# Editing a nanobody against SpoVG

The target was the putative septation protein SpoVG from Bacillota.

Target sequence: MTITDIRVRKIYPTGKMRGIVSVTFDDEFVVHDIKVIEGQNGFFIAMPSRKTPEGEFKDICHPIKSEMRKMMQDAVLAAYDEAAKAQKEEENNQDQENESHTLEVDYEEE

Starting nanobody, numbered sequentially along the chain: EVQLQASGGGLVQAGGSLRLSCAASLRTFRTFAMAWFRQAPGKEREFVTAIRRSSGSTSYTDSVKGRFTISRDNAKNTVYLEMNSLKPEDTAVYYCATTESYLILPLVSESRIAYWGQGTQVTVSS

Predicted complex (target, then binder):
């Protein structure tokens, strides 16, 4: 299976869950809701999941082979990184336009 | 929603030059590239050129290589198409477009376009 399209659907500036991504395989099959997670040892991806009645999360789908997992993670994280940089540039432009207000705001990391 | 405003079209003699511009109403993290397409009378709309927003990497359809140059001004959310050595077959409505597809270059399919501008007419007289 080959990745043929990647779309970054959402980006979150704070928290551990940083983004939502869709991946298309072979121009024929799309997986939505792949999550970009900031962990202790760097960023990784989580597959779309469903909450069980017991409160556990179970993946709806997943790559079977480790090579497939690495390919998906590398591709999704590259797309996320490019989109996140673009979002940060946009925030900096807006902050420069609003500097006349001279606000002191601590960044909140919850 | 992104609104795209293309301008700079007009009438020019063969061998002449025109510069098109396309301003986007807002910058969004979802846009990975901007592109130009064109549609000649009685023909299907075709890809002309694209530029990746972050890296500035470009691609061109073969018929315009060496004559057309795409560029960008990220601060203004604007892309430009500099068209030189124009030929009568370049006569078309030129559309700017955005894509949310990360894997877009070197070839941009119309099916991967998220937003289209209204277009600007370019007419090249012989």
């Amino acid at each position: 299976m080959t990745i043929t399209d990647i779309r970054v659907r959402k980006i979150y500036p704070t928290g551990k869950m940083r983004g939502i991504v869709s991946v298309t395989f072979d121009d024929e099959f799309v997986v939505h809701d792949i999550k970009v997670i900031e962990g202790q040892n760097g960023f990784f991806i989580a597959m779309p999941s469903r909450k069980t009645p017991e409160g556990e999360f179970k993946d709806i789908c997943h790559p079977i082979k480790s090579e497939m997992r690495k390919m998906m993670q590398d591709a999704v994280l590259a797309a996320y990184d490019e989109a996140a940089k673009a979002q940060k540039e946009e925030e900096n432009n807006q902050d420069q336009e609003n500097e006349s207000h001279t606000l002191e705001v601590d960044y909140e990391e919850e | 929603e992104v609104q795209l405003q293309a301008s700079g079209g007009g009438l020019v003699q063969a061998g002449g030059s025109l510069r098109l511009s396309c301003a986007a109403s807002l910058r969004t993290f979802r846009t990975f590239a901007m592109a130009w397409f064109r549609q000649a009378p009685g023909k299907e709309r075709e890809f002309v050129t694209a530029i990746r927003r972050s890296s500035g990497s470009t691609s061109y359809t073969d018929s315009v290589k060496g004559r057309f140059t795409i560029s960008r001004d990220n601060a203004k959310n604007t892309v430009y198409l500099e068209m030189n050595s124009l030929k009568p077959e370049d006569t078309a409505v030129y559309y700017c477009a955005t894509t949310e597809s990360y894997l877009i270059l070197p070839l941009v399919s119309e099916s991967r376009i998220a937003y289209w501008g209204q277009g600007t007419q370019v007419t090249v007289s012989s």

All structures and binding effects described here were predicted computationally, and none is an experimental finding.

## Round 1: R53I

R53I, in the binder's CDR2, was predicted to boost binding. The arginine had only grazed target A86, and isoleucine made no lasting contact. Elsewhere, binder F29 left target Q87, and binder R27 exchanged its salt bridge with target E90 for one with E89. These shifts did not explain the gain. The variant became the best design so far, the basis for further edits and comparisons.

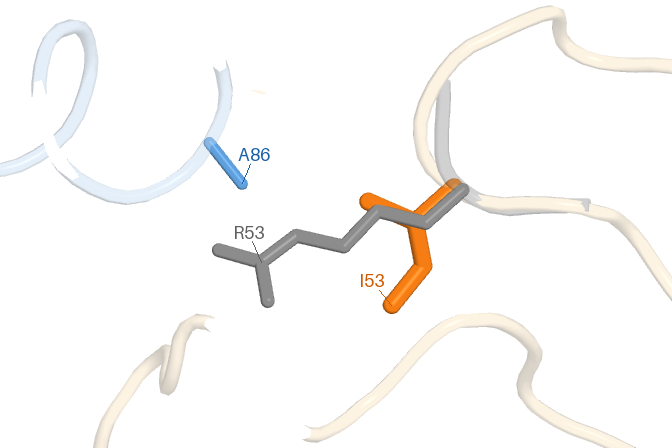
R53I near target A86, with the old side chain gray, the new one orange and target residues blue. Dashes in these pictures mark polar contacts in a single prediction; some don't hold up in repeat predictions, and the text doesn't count them.

## Round 2: F32L and L103Q

Predicted affinity was far lower with F32L in CDR1 and L103Q in CDR3. Binder F32 had bridged V8 on a target strand and E82 and A83 on a target helix, while binder L103 had rested against target I3, T4 and I6. The variant could not be placed reliably. Losing the ring or adding a polar amide could each have weakened nonpolar packing, and both edits were dropped.

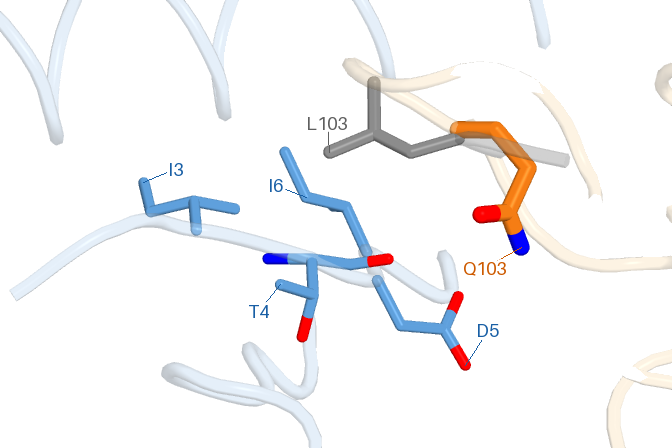
L103Q beside target I3, T4, D5 and I6.

## Round 3: F29V and S101N

Together, F29V in CDR1 and S101N in CDR3 were predicted to diminish binding sharply. Binder F29 had covered target V8 through I11 and A83, and binder S101 had hydrogen-bonded to target D5 while lying against R7. No dependable binding arrangement emerged. Valine may have been too small, or asparagine too bulky, and neither was kept.

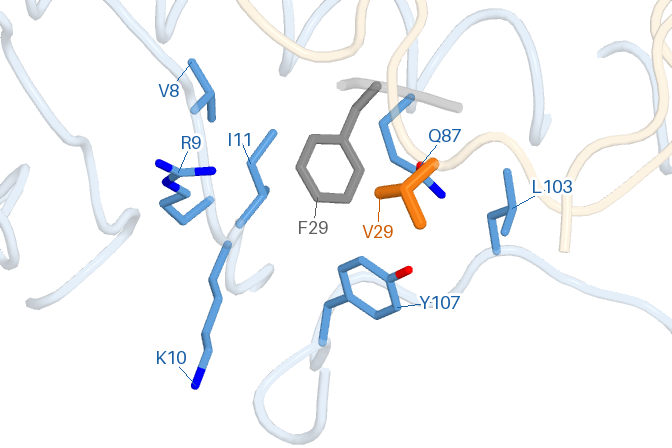
F29V overlaid on the earlier pose, near target V8 through I11 and Q87.

## Round 4: T28S and S101G

Combining T28S in CDR1 with S101G gave much lower predicted affinity, so both were discarded. Binder T28 had merely brushed the target's L103, whereas glycine at 101 removed the hydroxyl available to target D5 and could have loosened the loop. This made S101G the likelier cause, although the variant's position was uncertain and neither edit was tested alone.

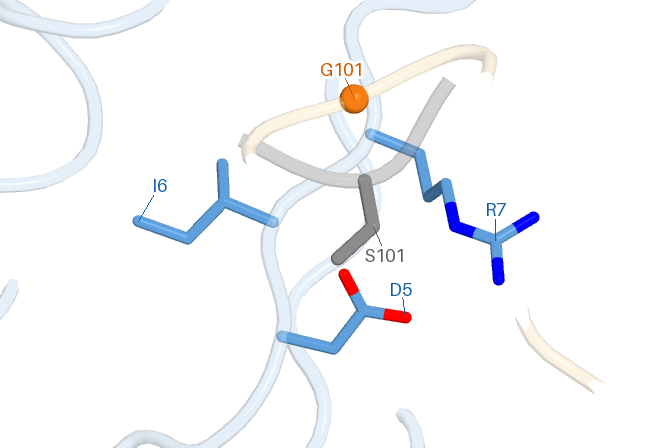
S101G overlaid on the earlier pose, beside target D5, I6 and R7.

## Round 5: R27L and F32L

The CDR1 edits R27L and F32L were predicted to diminish binding severely and were set aside. Leucine could not reproduce the salt bridge from binder R27 to target E89, nor offer the flat face that binder F32 had presented to target V8, E82 and A83. The modelled complex was unreliable, and either loss could have mattered.

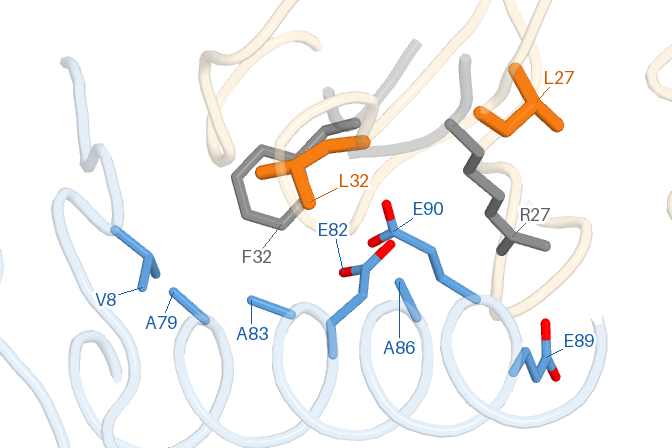
R27L and F32L with target V8, E82, A83, A86 and E89.

## Round 6: L103H

L103H alone left predicted affinity far lower and was rejected. Leucine had packed against target I3, T4 and I6, but histidine retained only T4. Its polar, flat ring apparently suited the target's isoleucines less well than an aliphatic side chain did.

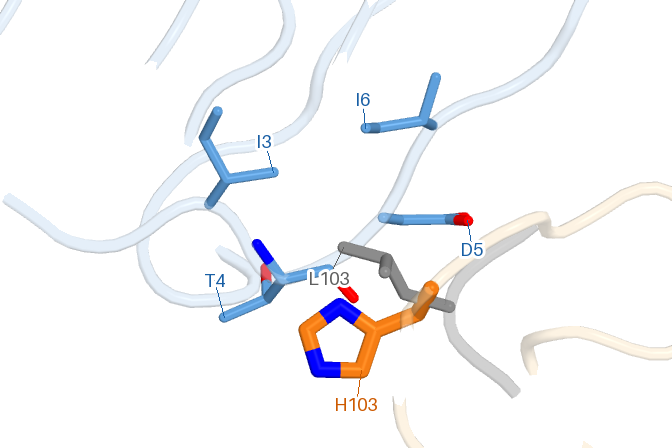
L103H beside target I3 through I6.

## Round 7: Y102A

Y102A, in CDR3, was predicted to diminish binding and was not retained. Alanine preserved the backbone hydrogen bond and packing with target I6, but lost tyrosine's reach to A78, A79 and E82 on the target helix. Binder F32 also left target A83, while binder F29 regained target Q87. The ring's contribution thus seemed to lie in engaging the helix.

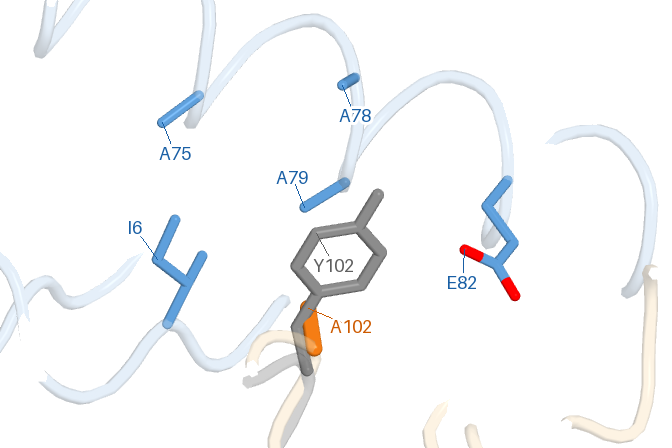
Y102A with target I6, A78, A79 and E82.

## Round 8: R27K

Predicted affinity was lower with R27K, and arginine stayed. It had lain against target A86 and formed a salt bridge with E89, whereas lysine found no stable partner. Positive charge alone appeared insufficient, perhaps because arginine's longer reach and broad guanidinium group were needed.

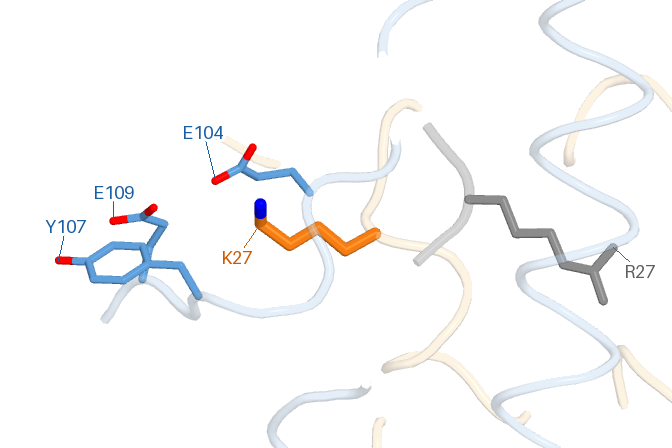
R27K with the old binder overlaid on the new pose, near target E104, Y107 and E109.

## Round 9: R30F and R112T

R30F in CDR1 and R112T in CDR3 were jointly predicted to diminish binding greatly. Binder R30 had hydrogen-bonded to the backbone of target R9. Binder R112 had bonded to the backbone of target T4, packed against D5 and formed salt bridges with D5 and D27. The variant had no trustworthy placement, plausibly because neither replacement was a long hydrogen-bond donor. Both were dropped, their separate effects unknown.

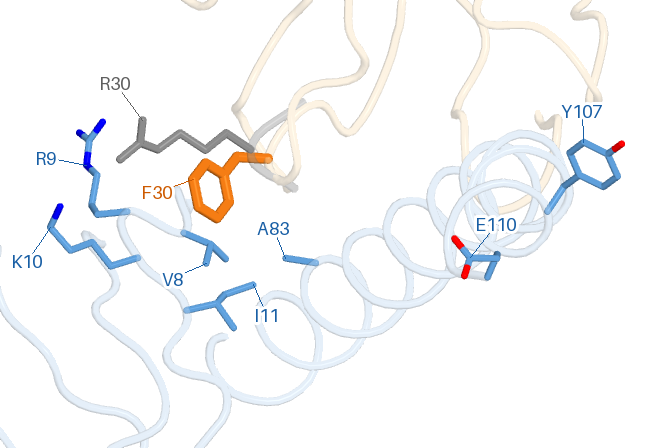
R30F near target V8 through I11.

## Round 10: R30D and L103H

With R30D and L103H, predicted affinity was much lower, and the pair was abandoned. How this variant sat on the target was unclear. Aspartate was ill equipped to donate a hydrogen bond to the backbone of target R9, but L103H had already caused a large predicted loss alone, so the cost of R30D could not be judged.

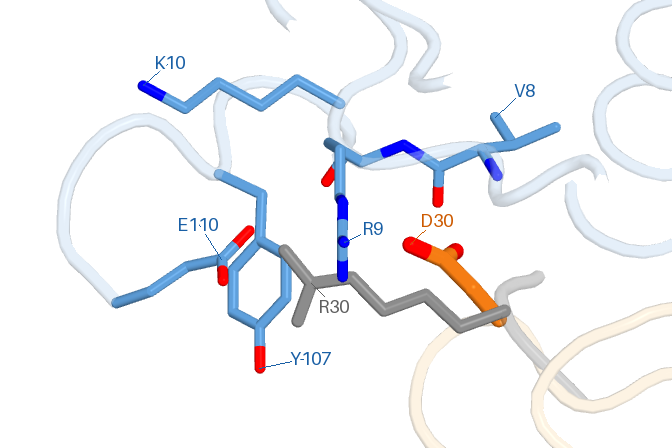
R30D overlaid on the earlier pose, near target V8, R9 and K10.

## Round 11: F29Y and E100Y

A steep fall in predicted affinity followed F29Y and the CDR3 edit E100Y, and neither was carried forward. Binder F29 had fitted against target V8 through I11 and A83, while binder E100 had only skimmed target I6 and R7. An added hydroxyl at 29 or a bulky ring at 100 might have crowded the interface, but the modelled arrangement was too uncertain to tell.

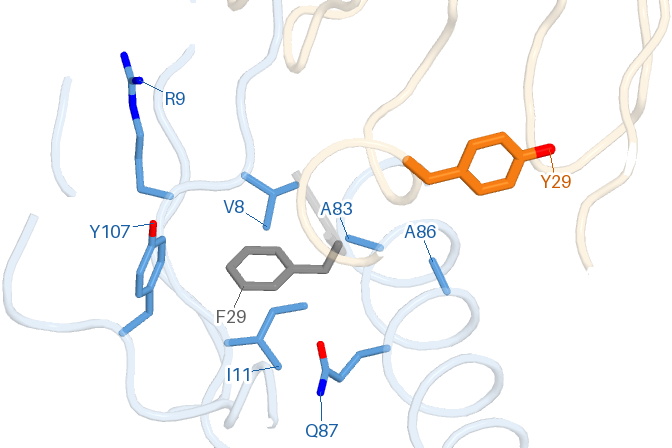
F29Y overlaid on the earlier pose, among target V8, R9, I11 and A83.

## Round 12: F32Y

F32Y was predicted to diminish binding, so phenylalanine remained. Tyrosine hydrogen-bonded to the backbone of target A79 and still touched E82, but gave up V8 and A83. Binder R112 lost its salt bridge with target D5, and binder F29 gained target Q87. The new hydrogen bond apparently did not repay the lost nonpolar packing.

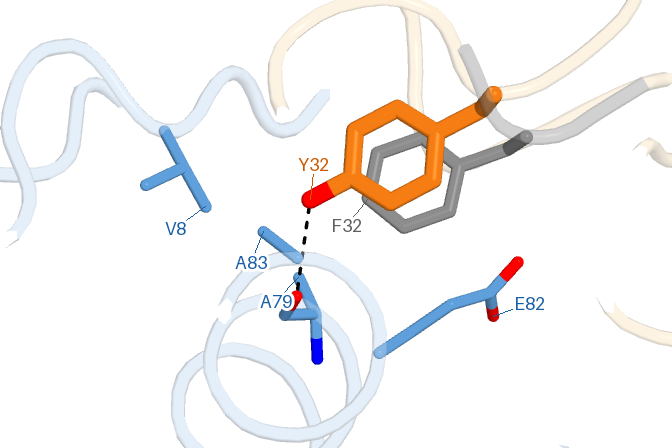
F32Y with target V8, A79, E82 and A83.

## Round 13: F29V and L103W

Pairing F29V with L103W made predicted affinity far lower, and both were rejected. Valine offered less surface to target V8 through I11, while tryptophan may have been too large for leucine's place against target I3, T4 and I6. No credible pose was found, and the two effects could not be separated.

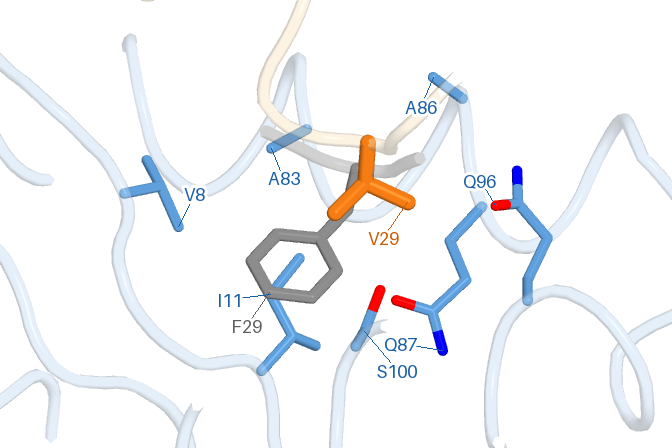
F29V near target V8, I11, A83 and Q87.

## Round 14: Y102M

Y102M was predicted to diminish binding substantially and was discarded. Tyrosine had spanned target I6 and the helix at A78, A79 and E82, but the methionine variant had no well-defined placement. A flexible hydrophobic chain seemed a poor substitute for a rigid ring, although the contacts did not explain why it fared worse than alanine.

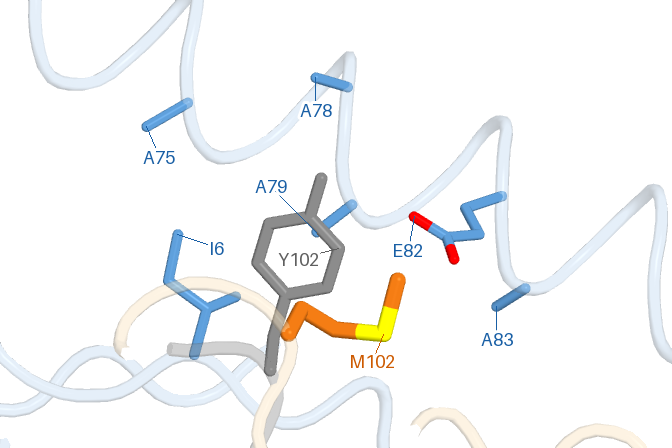
Y102M with target I6, A78, A79 and E82.

## Round 15: Y102F

Predicted affinity was essentially unchanged by Y102F. Phenylalanine kept the backbone hydrogen bond to target I6 and the packing on I6, A78, A79 and E82, though binder S54 lost its hydrogen bond to target E82. The ring therefore appeared to matter more than the hydroxyl. The best design so far kept its tyrosine.

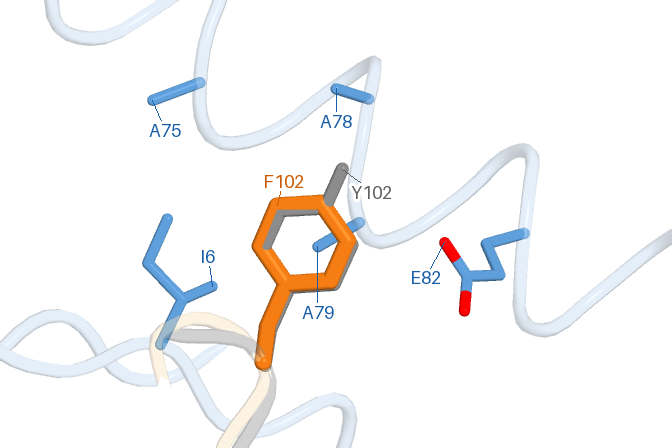
Y102F with target I6, A78, A79 and E82.

## Round 16: F32Q

F32Q gave far lower predicted affinity and was not adopted. Glutamine lost target V8 and only grazed E82 and A83. Binder F29 traded target A83 for Q87, and binder R30 came close to the like-charged target R9. As with tyrosine, a polar group seemed unsuited to this largely nonpolar site.

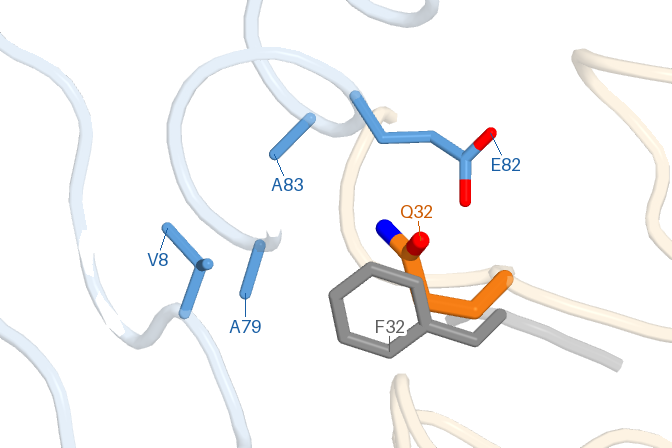
F32Q with target V8, A79, E82 and A83.

## Round 17: R30K and F32L

R30K with F32L was predicted to diminish binding markedly, and both were dropped. Lysine might have missed arginine's bond to the backbone of target R9, and leucine might have underfilled the space beside target V8 and A83, but the complex was not modelled convincingly. Every variant containing F32L fared poorly, though it was never tested alone.

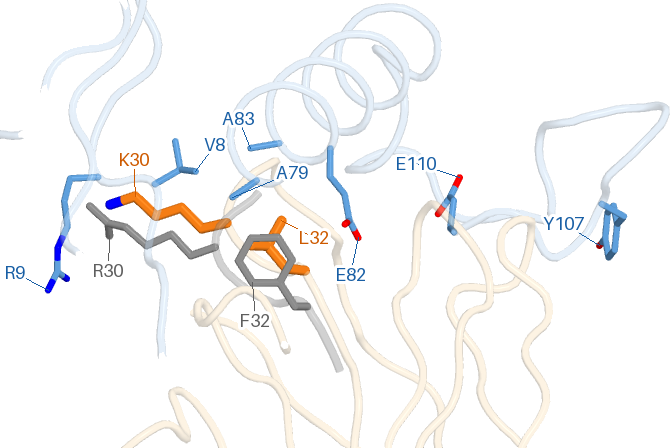
R30K and F32L near target V8, R9, E82 and A83.

## Round 18: L103I and R112K

Predicted affinity was higher with L103I and R112K, and both were kept. Isoleucine held on to target T4 and I6 while exchanging I3 for D5. Lysine preserved the hydrogen bond to the backbone of target T4 and the packing on D5, without the salt bridges to D5 and D27. Binder F32 additionally reached target A79. A snugger fit may have outweighed the lost charge pairing, but neither edit could be credited individually.

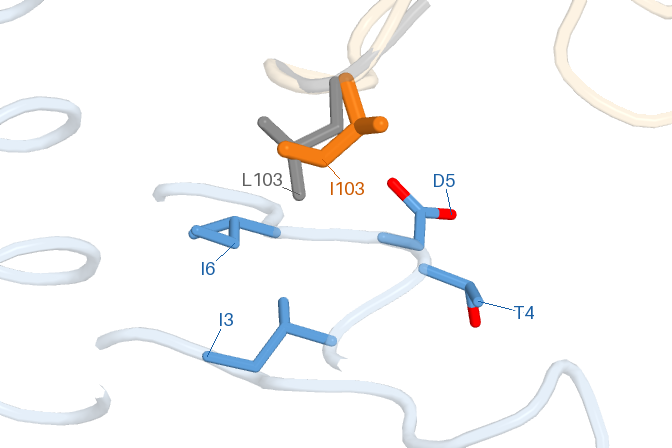
L103I beside target I3, T4, D5 and I6.

## The final design

The best design overall carried R53I, L103I and R112K. Its interface was modelled with confidence, and its predicted affinity was far higher than that of the starting nanobody.

Final sequence: EVQLQASGGGLVQAGGSLRLSCAASLRTFRTFAMAWFRQAPGKEREFVTAIRISSGSTSYTDSVKGRFTISRDNAKNTVYLEMNSLKPEDTAVYYCATTESYIILPLVSESKIAYWGQGTQVTVSS

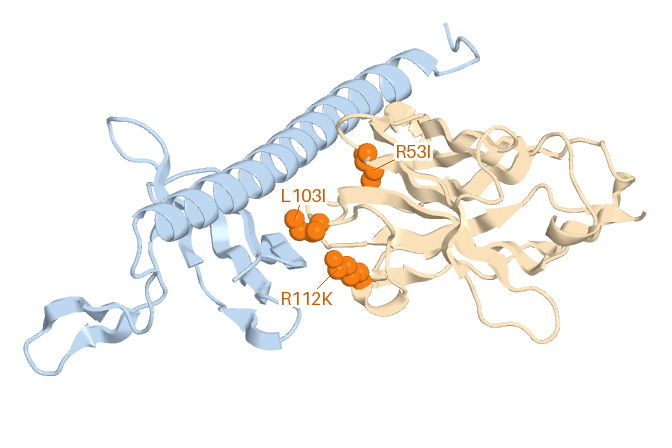
The final complex, with the target pale blue, the binder pale orange and the side chains changed from the start as orange spheres.

## What SpoVG wants from a binder

The predictions favored a binder covering both the target strand from T4 to I11 and the neighboring helix. Aromatic rings bridged the two: phenylalanine at binder positions 29 and 32, and tyrosine or phenylalanine at 102, whose backbone paired with target I6. The evidence was firmest at 32 and 102, since 29 was only edited in pairs. Binder position 103 favored a branched aliphatic side chain against target T4 and I6.

Polar contacts surrounded this core. Arginine was preferred at binder position 27, facing target E89. The best design also retained R30 against the backbone of target R9, S101 against target D5, and R52 and S54 against target E82, although none was tested alone. Arginine or lysine at binder position 112 bonded to the backbone of target T4, and its salt bridges appeared dispensable alongside I103. Isoleucine was favored over arginine at 53, despite making no stable contact.

The predictions argued against polar groups at binder position 32, histidine at 103, lysine at 27 and removal of the ring at 102. In these models, preserving close nonpolar packing appeared more valuable than adding a hydrogen bond.